User: How can a binder cover exposed hydrophobic strands while satisfying the polar groups around them? My target is a Nudix hydrolase domain-containing protein from Anaerolineales.

Target: MATIVCYDIHGNAVPVAAEAITFRPAVYGIFIENNQVLLQKQAQTDLWHPPGTMLTTSDPPTQVIRHYFRQITGLTPVIGSLLFVEDQYFLDEERRAWKLSAMYYGLERPLTTATSLTESEEASQTQWVPLTELQREQFQFGYEAVQAGKLQQKL

Starting minibinder: MSVREEVKRMIEELERLARSPDATPSAREILSAAIQYRSRFLDDGGDLEEYRGQAQALARNAIAFFELAKRR

The predicted pose of the binder on its target:
């Protein structure tokens, strides 16, 4: 029987039968300003990840990430290029196993918006993190996508 | 069959699915992303081996999502 390692909400590795895994796409945003990246912290593991969510079957990924990012920051971003892709395997709170096709888009502040981001660490669990301080061990996922976004800023 | 020919064949399949009347807006956008991502390595000479596997996985996932979404 083939098994795939999935990670539960506490970060524990759980082998799961491949047949029990449900597939969904997921979309994340990489928003870099002033040499800092906006990240969320996974409460159970205390590790960083970019903001994002799983897709339903109806809404396009760029619309989903635009809406999600506005919900957590108050800013409707401009959607840039697809920076990085990867597969993620996890168990949700109901112990259902998922394979996510994760797509990471660059996000930018619209030219017409001068307003500072509305940030509440209590409400959104977001934080600006300096790009120079990032280490892979601090990330639940998405470290490589942040590195891709960092590289694109230098071009 | 060469890797280049396999990549071209995969892109043609993704394009066919993206033009299908069965494609939802979500599936069409994901298929377009997969085409763009896969084409990058074809046009850029394909030197970045680390991204080849990821591009192939995204293409296969885009097809799987097309099938998933159209059942709705």
């Amino acid at each position: 029987m083939a098994t795939i390692v999935c990670y539960d909400i506490h970060g524990n590795a759980v082998p799961v039968a491949a047949e029990a895994i449900t597939f969904r796409p997921a979309v994340y945003g990489i928003f870099i300003e002033n040499n800092q990246v906006l990240l969320q912290k996974q409460a159970q593991t205390d590790l960083w990840h970019p903001p994002g969510t799983m897709l339903t079957t109806s809404d396009p990924p760029t619309q989903v990430i635009r809406h999600y990012f506005r919900q957590i920051t108050g800013l409707t971003p401009v959607i840039g290029s697809l920076l990085f892709v990867e597969d993620q395997y996890f168990l949700d709170e109901e112990r259902r196993a998922w394979k996510l096709s994760a797509m990471y888009y660059g996000l930018e502040r619209p030219l017409t918006t001068a307003t500072s981001l509305t940030e509440s660490e209590e409400a959104s669990q977001t934080q600006w993190v300096p790009l120079t301080e990032l280490q892979r061990e601090q990330f639940q996922f998405g470290y490589e996508a942040v590195q891709a976004g960092k590289l694109q800023q230098k071009l | 069959m060469s890797v280049r020919e396999e990549v071209k064949r995969m892109i043609e399949e993704l394009e066919r699915l993206a033009r299908s009347p069965d494609a939802t807006p979500s599936a069409r956008e994901i298929l377009s992303a997969a085409i763009q991502y896969r084409s990058r390595f074809l046009d850029d000479g394909g030197d970045l081996e680390e991204y080849r596997g990821q591009a192939q996985a995204l293409a296969r996932n885009a097809i799987a999502f097309f099938e998933l979404a159209k059942r709705r």

Model: It needs both nonpolar packing and well-placed hydrogen bonds. Every structure and outcome here is computed, with no binding measurements involved.

User: Can P25I, A57K, N61H and L68G be regarded as beneficial?

Model: No, they are predicted to be strongly detrimental. In the baseline, binder Asn61 hydrogen-bonds to target Asp87, Lys99 and Ser101, and binder Leu68 rests against target Thr57. Histidine may disturb those bonds and glycine may loosen the helix, but the variant has no reliable placement.

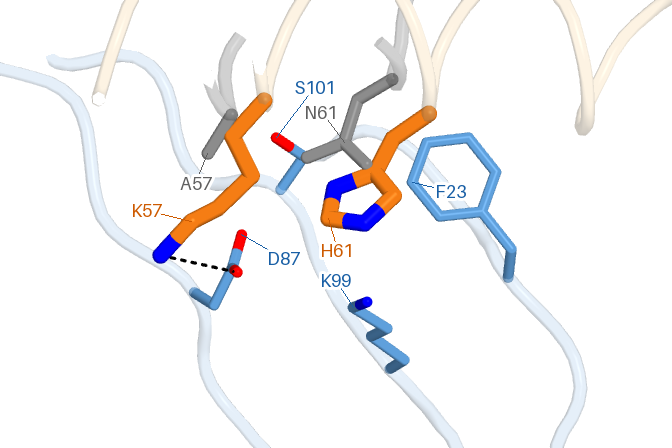
N61H and A57K near target Phe23, Asp87, Lys99 and Ser101, with old side chains gray, new ones orange and target residues blue. Dashes in these pictures mark polar contacts in a single prediction; the discussion ignores those that don't recur across predictions.

User: How do Y37W, L58A, F65L and A69P alter recognition?

Model: Predicted recognition worsens sharply, leaving the pose uncertain. Shrinking binder Leu58 may uncover target Val85 and Met103, while shrinking binder Phe65 may uncover target Phe23 and Pro25. Proline can also distort a helix.

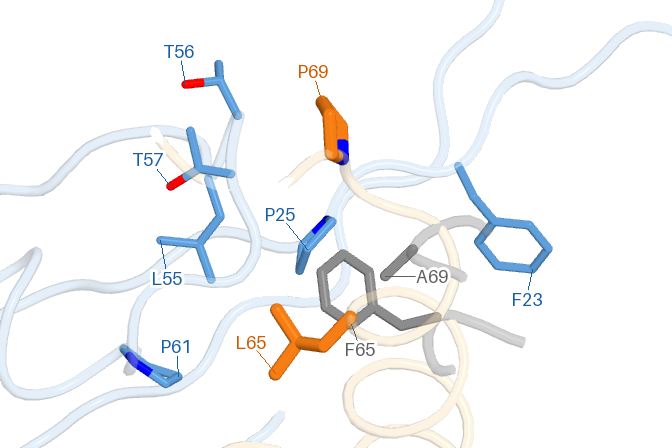
F65L and A69P near target Phe23, Pro25 and Thr57.

User: Is S26I, N61R, F65V and L68A an improvement or a regression?

Model: A large predicted regression, without a dependable complex. Binder Ser26 loses the hydroxyl that bonds to the target's Asp59 backbone, and two binder side chains lying against target Thr57 become shorter.

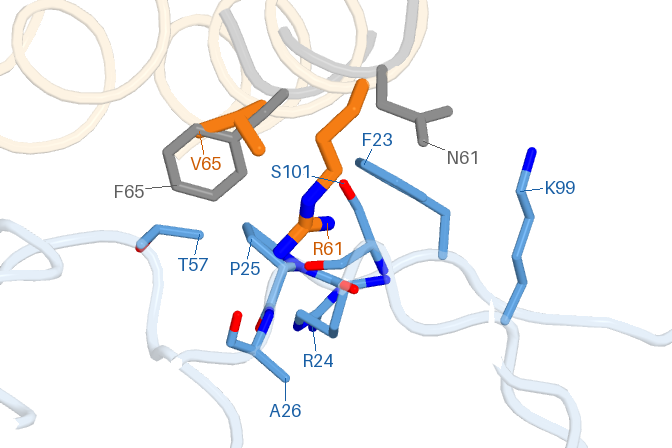
N61R and F65V overlaid on the baseline pose near target Phe23, Thr57 and Lys99.

User: Do R19A, S20D, S26A and I30V help engagement?

Model: No, modelled engagement suffers greatly. Binder Arg19 and Ser20 have no steady target partners, whereas binder Ile30 meets target Pro25, Pro61 and Met103. Valine may underfill that space, but with no clear pose the cause stays open.

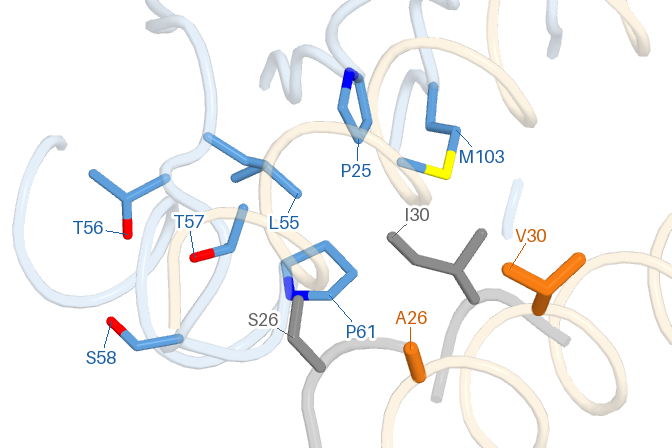
S26A and I30V overlaid on the baseline pose near target Ser58, Pro61 and Met103.

User: What do S26D, A33L, Y37F and A57R do to recognition?

Model: It is predicted to become much worse. Aspartate at binder position 26 would sit beside target Asp59, so repulsion is plausible, although no trustworthy structure shows it.

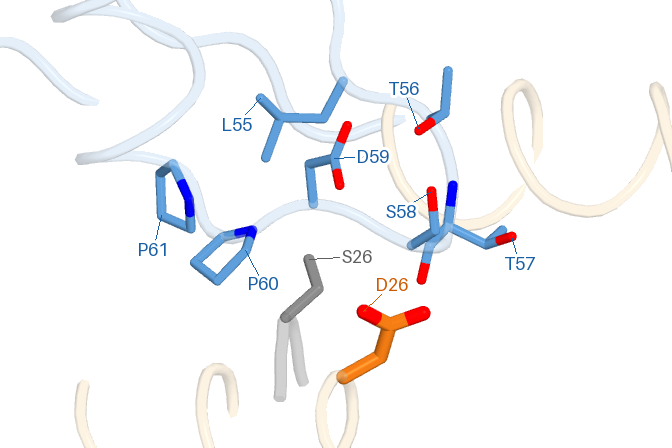
S26D overlaid on the baseline pose near target Ser58 and Asp59.

User: How does I30V, A33L, Q54R and L68R compare with the baseline?

Model: It is a major computed regression, with its position unresolved. Binder Gln54 lies against target Phe84 and Val85, a nonpolar surface that may suit charged arginine poorly.

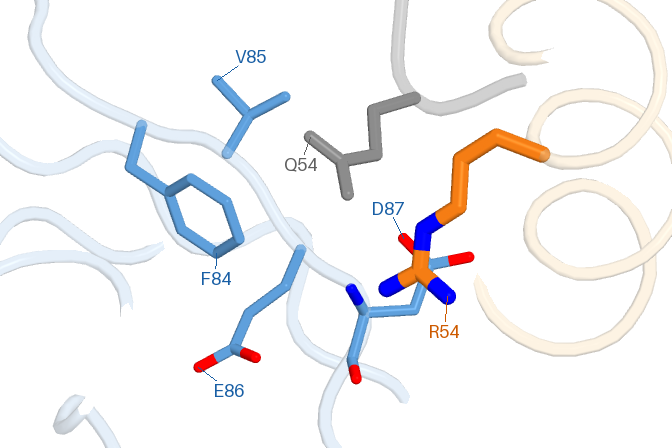
Q54R overlaid on the baseline pose near target Phe84 and Val85.

User: Are Y37W, Q54E, F65Y and L68F beneficial?

Model: No, they are expected to be very harmful. Bulkier groups may crowd target Leu82 and Thr57, while glutamate brings charge toward target Phe84. The new contacts cannot be assigned reliably.

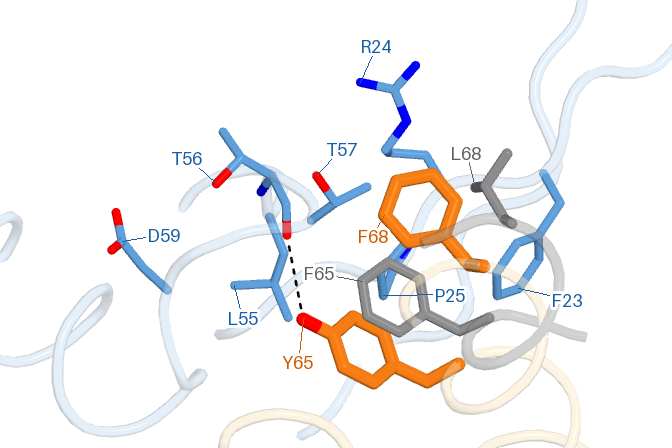
F65Y and L68F near target Phe23, Pro25 and Thr57.

User: How does recognition respond to P25G, I30A, Y37F and L68Q?

Model: It deteriorates steeply in the prediction, and no convincing arrangement emerges. Alanine probably cannot replace binder Ile30 against target Pro61 and Met103. Binder Tyr37, beside target Leu82, loses only its hydroxyl, an effect this trial does not isolate.

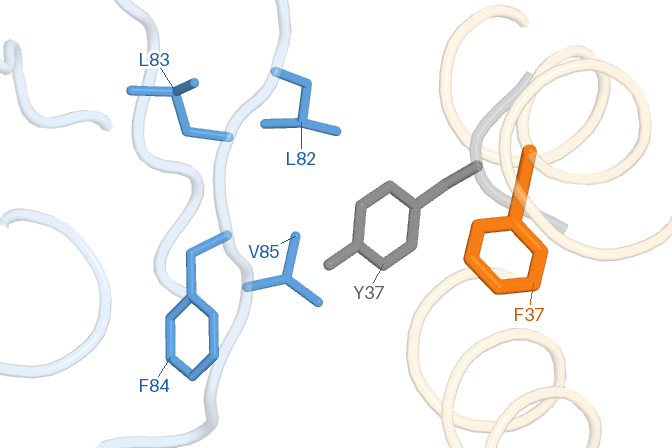
Y37F overlaid on the baseline pose near target Leu82.

User: Would S26Q, E29L, A33Y and N61L be an improvement?

Model: No, a severe predicted regression with no settled pose. Binder Glu29 hydrogen-bonds to both the backbone and side chain of target Thr62. Leucine can reproduce neither those bonds nor those of binder Asn61.

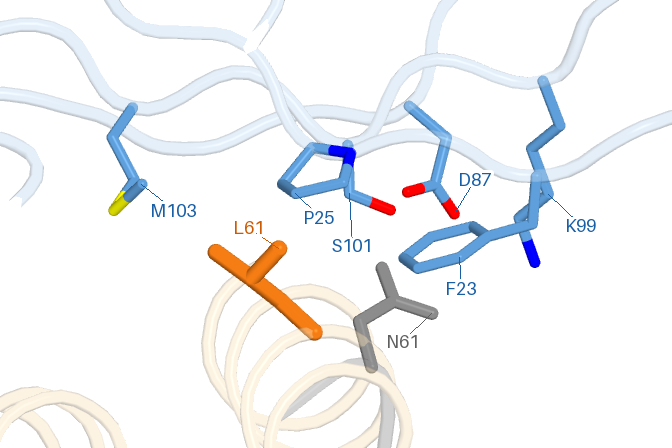
N61L near target Asp87, Lys99 and Ser101.

User: Does engagement benefit from S26L, Q54Y, A57F and F65W?

Model: No, computed engagement is far poorer. All four side chains grow, possibly overfilling the space by target Asp59, Val85, Asp87 and Phe23, though the geometry is too uncertain to tell.

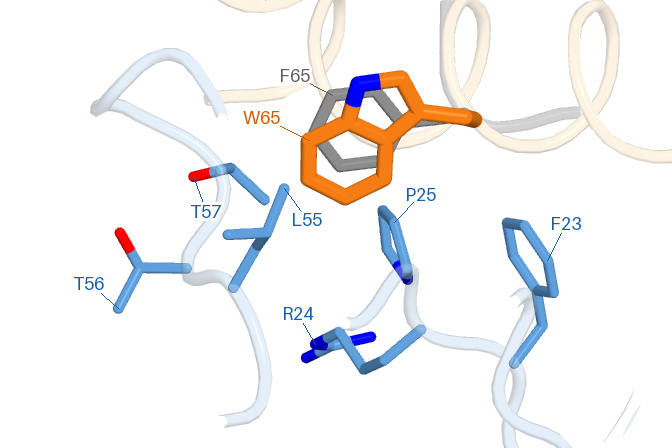
F65W overlaid on the baseline pose near target Phe23, Pro25 and Thr57.

User: How do S26L, Y37H, L58Y and A69E affect recognition?

Model: Predicted recognition worsens greatly, without a credible docking. Leucine gives up the hydroxyl bond to target Asp59, and tyrosine may fit poorly where binder Leu58 meets target Val85 and Met103.

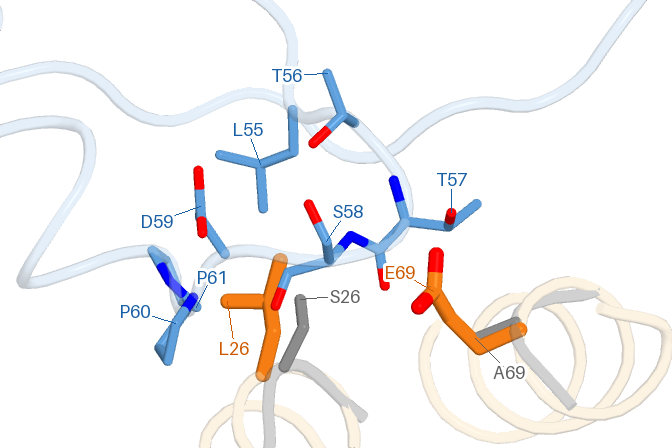
S26L and A69E overlaid on the baseline pose near target Thr57 and Asp59.

User: Is D22R, N61F, A64E and F66Y an improvement or a regression?

Model: A predicted improvement, and all four enter the baseline. Binder Phe61 trades asparagine's hydrogen bonds for packing against target Pro25, Leu55, Ser101, Ala102 and Met103. Binder Glu64 keeps contact with target Phe23 and adds a salt bridge to target Lys99. The pair may cooperate, with the ring filling a largely nonpolar patch while glutamate takes over the lysine. Binder Arg22 and Tyr66 make no lasting target contact.

Elsewhere, binder Gln54 gains a hydrogen bond to the target's Val85 backbone, and binder Leu58 leaves target Met103 for Leu82, which binder Tyr37 releases.

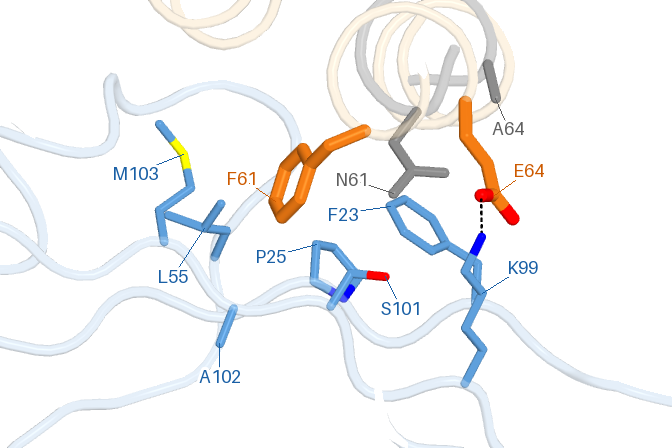
N61F and A64E near target Phe23, Pro25, Leu55, Lys99 and Met103.

User: Can A57S, R60T, E64V and F65Y be considered beneficial?

Model: No, they are modelled as highly detrimental, with no dependable pose. Valine cannot keep the salt bridge to target Lys99, and tyrosine's hydroxyl may be unwelcome among target Phe23, Pro25 and Leu55.

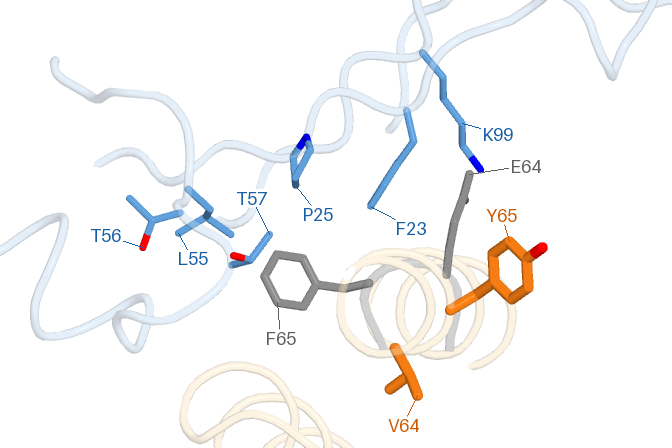
F65Y and E64V overlaid on the baseline pose near target Phe23, Leu55 and Lys99.

User: How do A18R, S26A, S39R and A69T change recognition?

Model: Predicted recognition improves, and these carry forward too. Binder Ala26 loses serine's bond to target Asp59 but stays against that loop, forming a backbone-to-backbone hydrogen bond with target Ser58. Its small size may allow a close approach. Binder Thr69 touches target Thr57 as alanine does, and neither arginine has a steady target partner. S26A also appears in an earlier losing set, so context seems to matter.

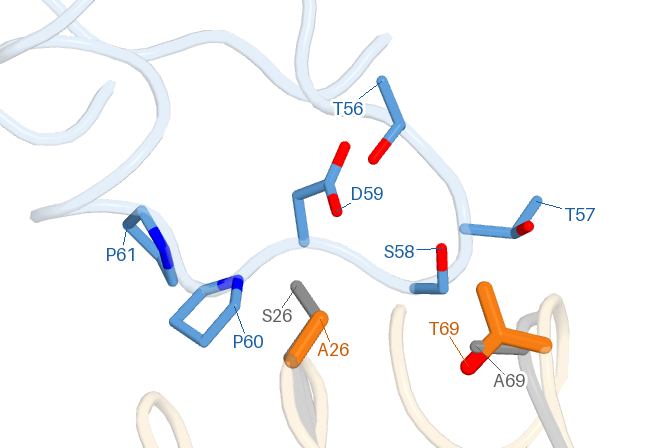
S26A and A69T near target Thr57, Ser58 and Asp59.

User: Is T24Y, E29S, A57L and L68M a step forward or back?

Model: A predicted regression. Binder Tyr24 loses threonine's hydrogen bond to the target's Thr57 backbone, and binder Ser29 loses glutamate's bonds to target Thr62. Binder Ala26 shifts its backbone bond from target Ser58 to Thr57. Extra packing by the leucine on target Val85 and Glu86, and by the methionine on target Pro25, apparently cannot compensate.

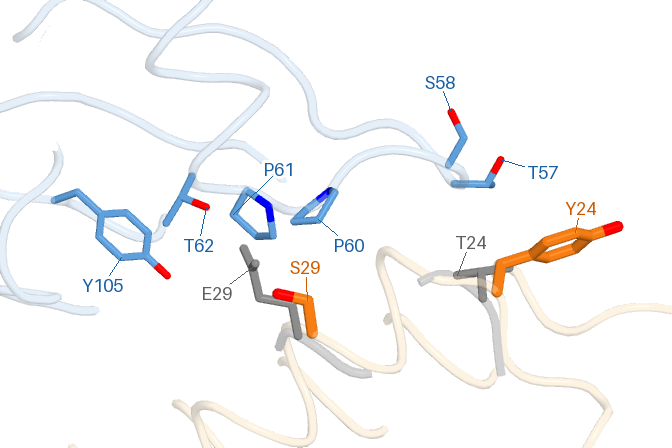
E29S and T24Y near target Thr57, Pro60 and Thr62.

User: Are I30M, A57L, F61W and T69S good for engagement?

Model: No, the predicted harm is large. Binder Trp61 keeps target Ser101 and Met103 but loses target Pro25, Leu55 and Ala102, suggesting that the bigger ring seats poorly. The other three retain their partners. Binder Ala26 loses its bond to target Ser58, while binder Arg60 pairs with target Asp87 but approaches the like charge of target Lys99.

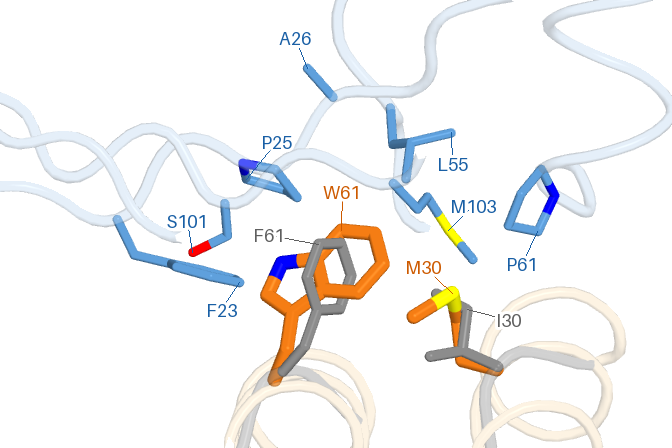
F61W and I30M near target Pro25, Leu55, Pro61 and Met103.

User: What happens to recognition with E29K, A33K, E64S and L68E?

Model: It is predicted to fall sharply, leaving no well-defined complex. The glutamates serving target Thr62 and Lys99 both disappear, and a charge replaces leucine beside target Phe23. Any of these could contribute.

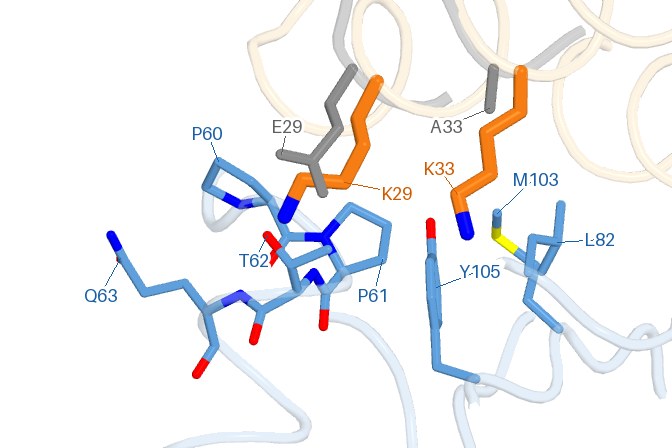
E29K and A33K overlaid on the baseline pose near target Thr62 and Leu82.

User: Is K8E, I30V, E50R and E64G an improvement over the baseline?

Model: No, a computed regression. Binder Val30 still reaches target Pro61 and Met103, and binder positions 8 and 50 remain without steady target contacts. Binder Gly64 loses the salt bridge to target Lys99 and most contact with target Phe23, a plausible cause. Hydrogen bonds to target Thr57 and Ser58 also vanish.

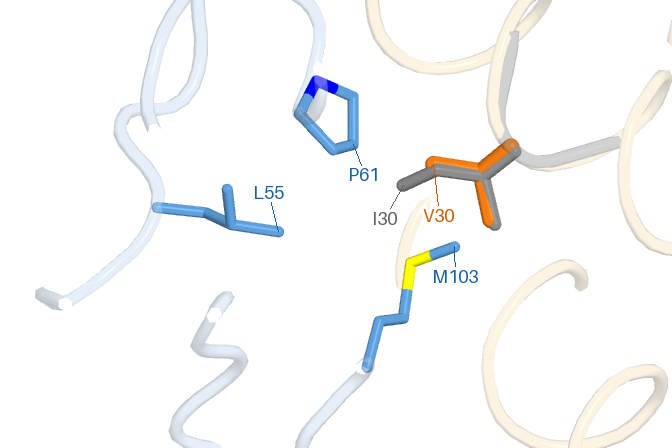
I30V near target Leu55, Pro61 and Met103.

User: Which design is best overall?

Model: The one carrying A18R, D22R, S26A, S39R, N61F, A64E, F66Y and A69T, predicted to be far better than the start, with a confidently modelled interface.

Its sequence: MSVREEVKRMIEELERLRRSPRATPAAREILSAAIQYRRRFLDDGGDLEEYRGQAQALARFAIEFYELTKRR

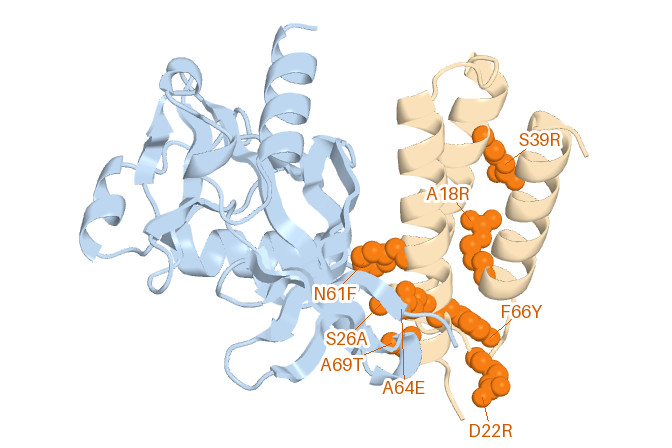
The whole complex, with the target pale blue, the binder pale orange and side chains that differ from the start as orange spheres.

User: What does this target want from a binder?

Model: The predictions favor a hydrophobic centre: binder Phe61 and Phe65 over target Pro25 and Leu55, binder Ile30 against target Pro61 and Met103, binder Leu58 against target Leu82 and Val85, and binder Leu68 against target Phe23.

Around it they favor polar anchors, with binder Glu29 at target Thr62 and binder Glu64 at target Lys99. Binder Thr24, Gln54 and the backbone of small Ala26 hydrogen-bond to the target's backbone.

They disfavor sets that enlarge the central phenylalanines, put bulk at binder position 26, trim the hydrophobic contacts or remove either glutamate. Because the substitutions come in groups, each single-position preference remains an inference.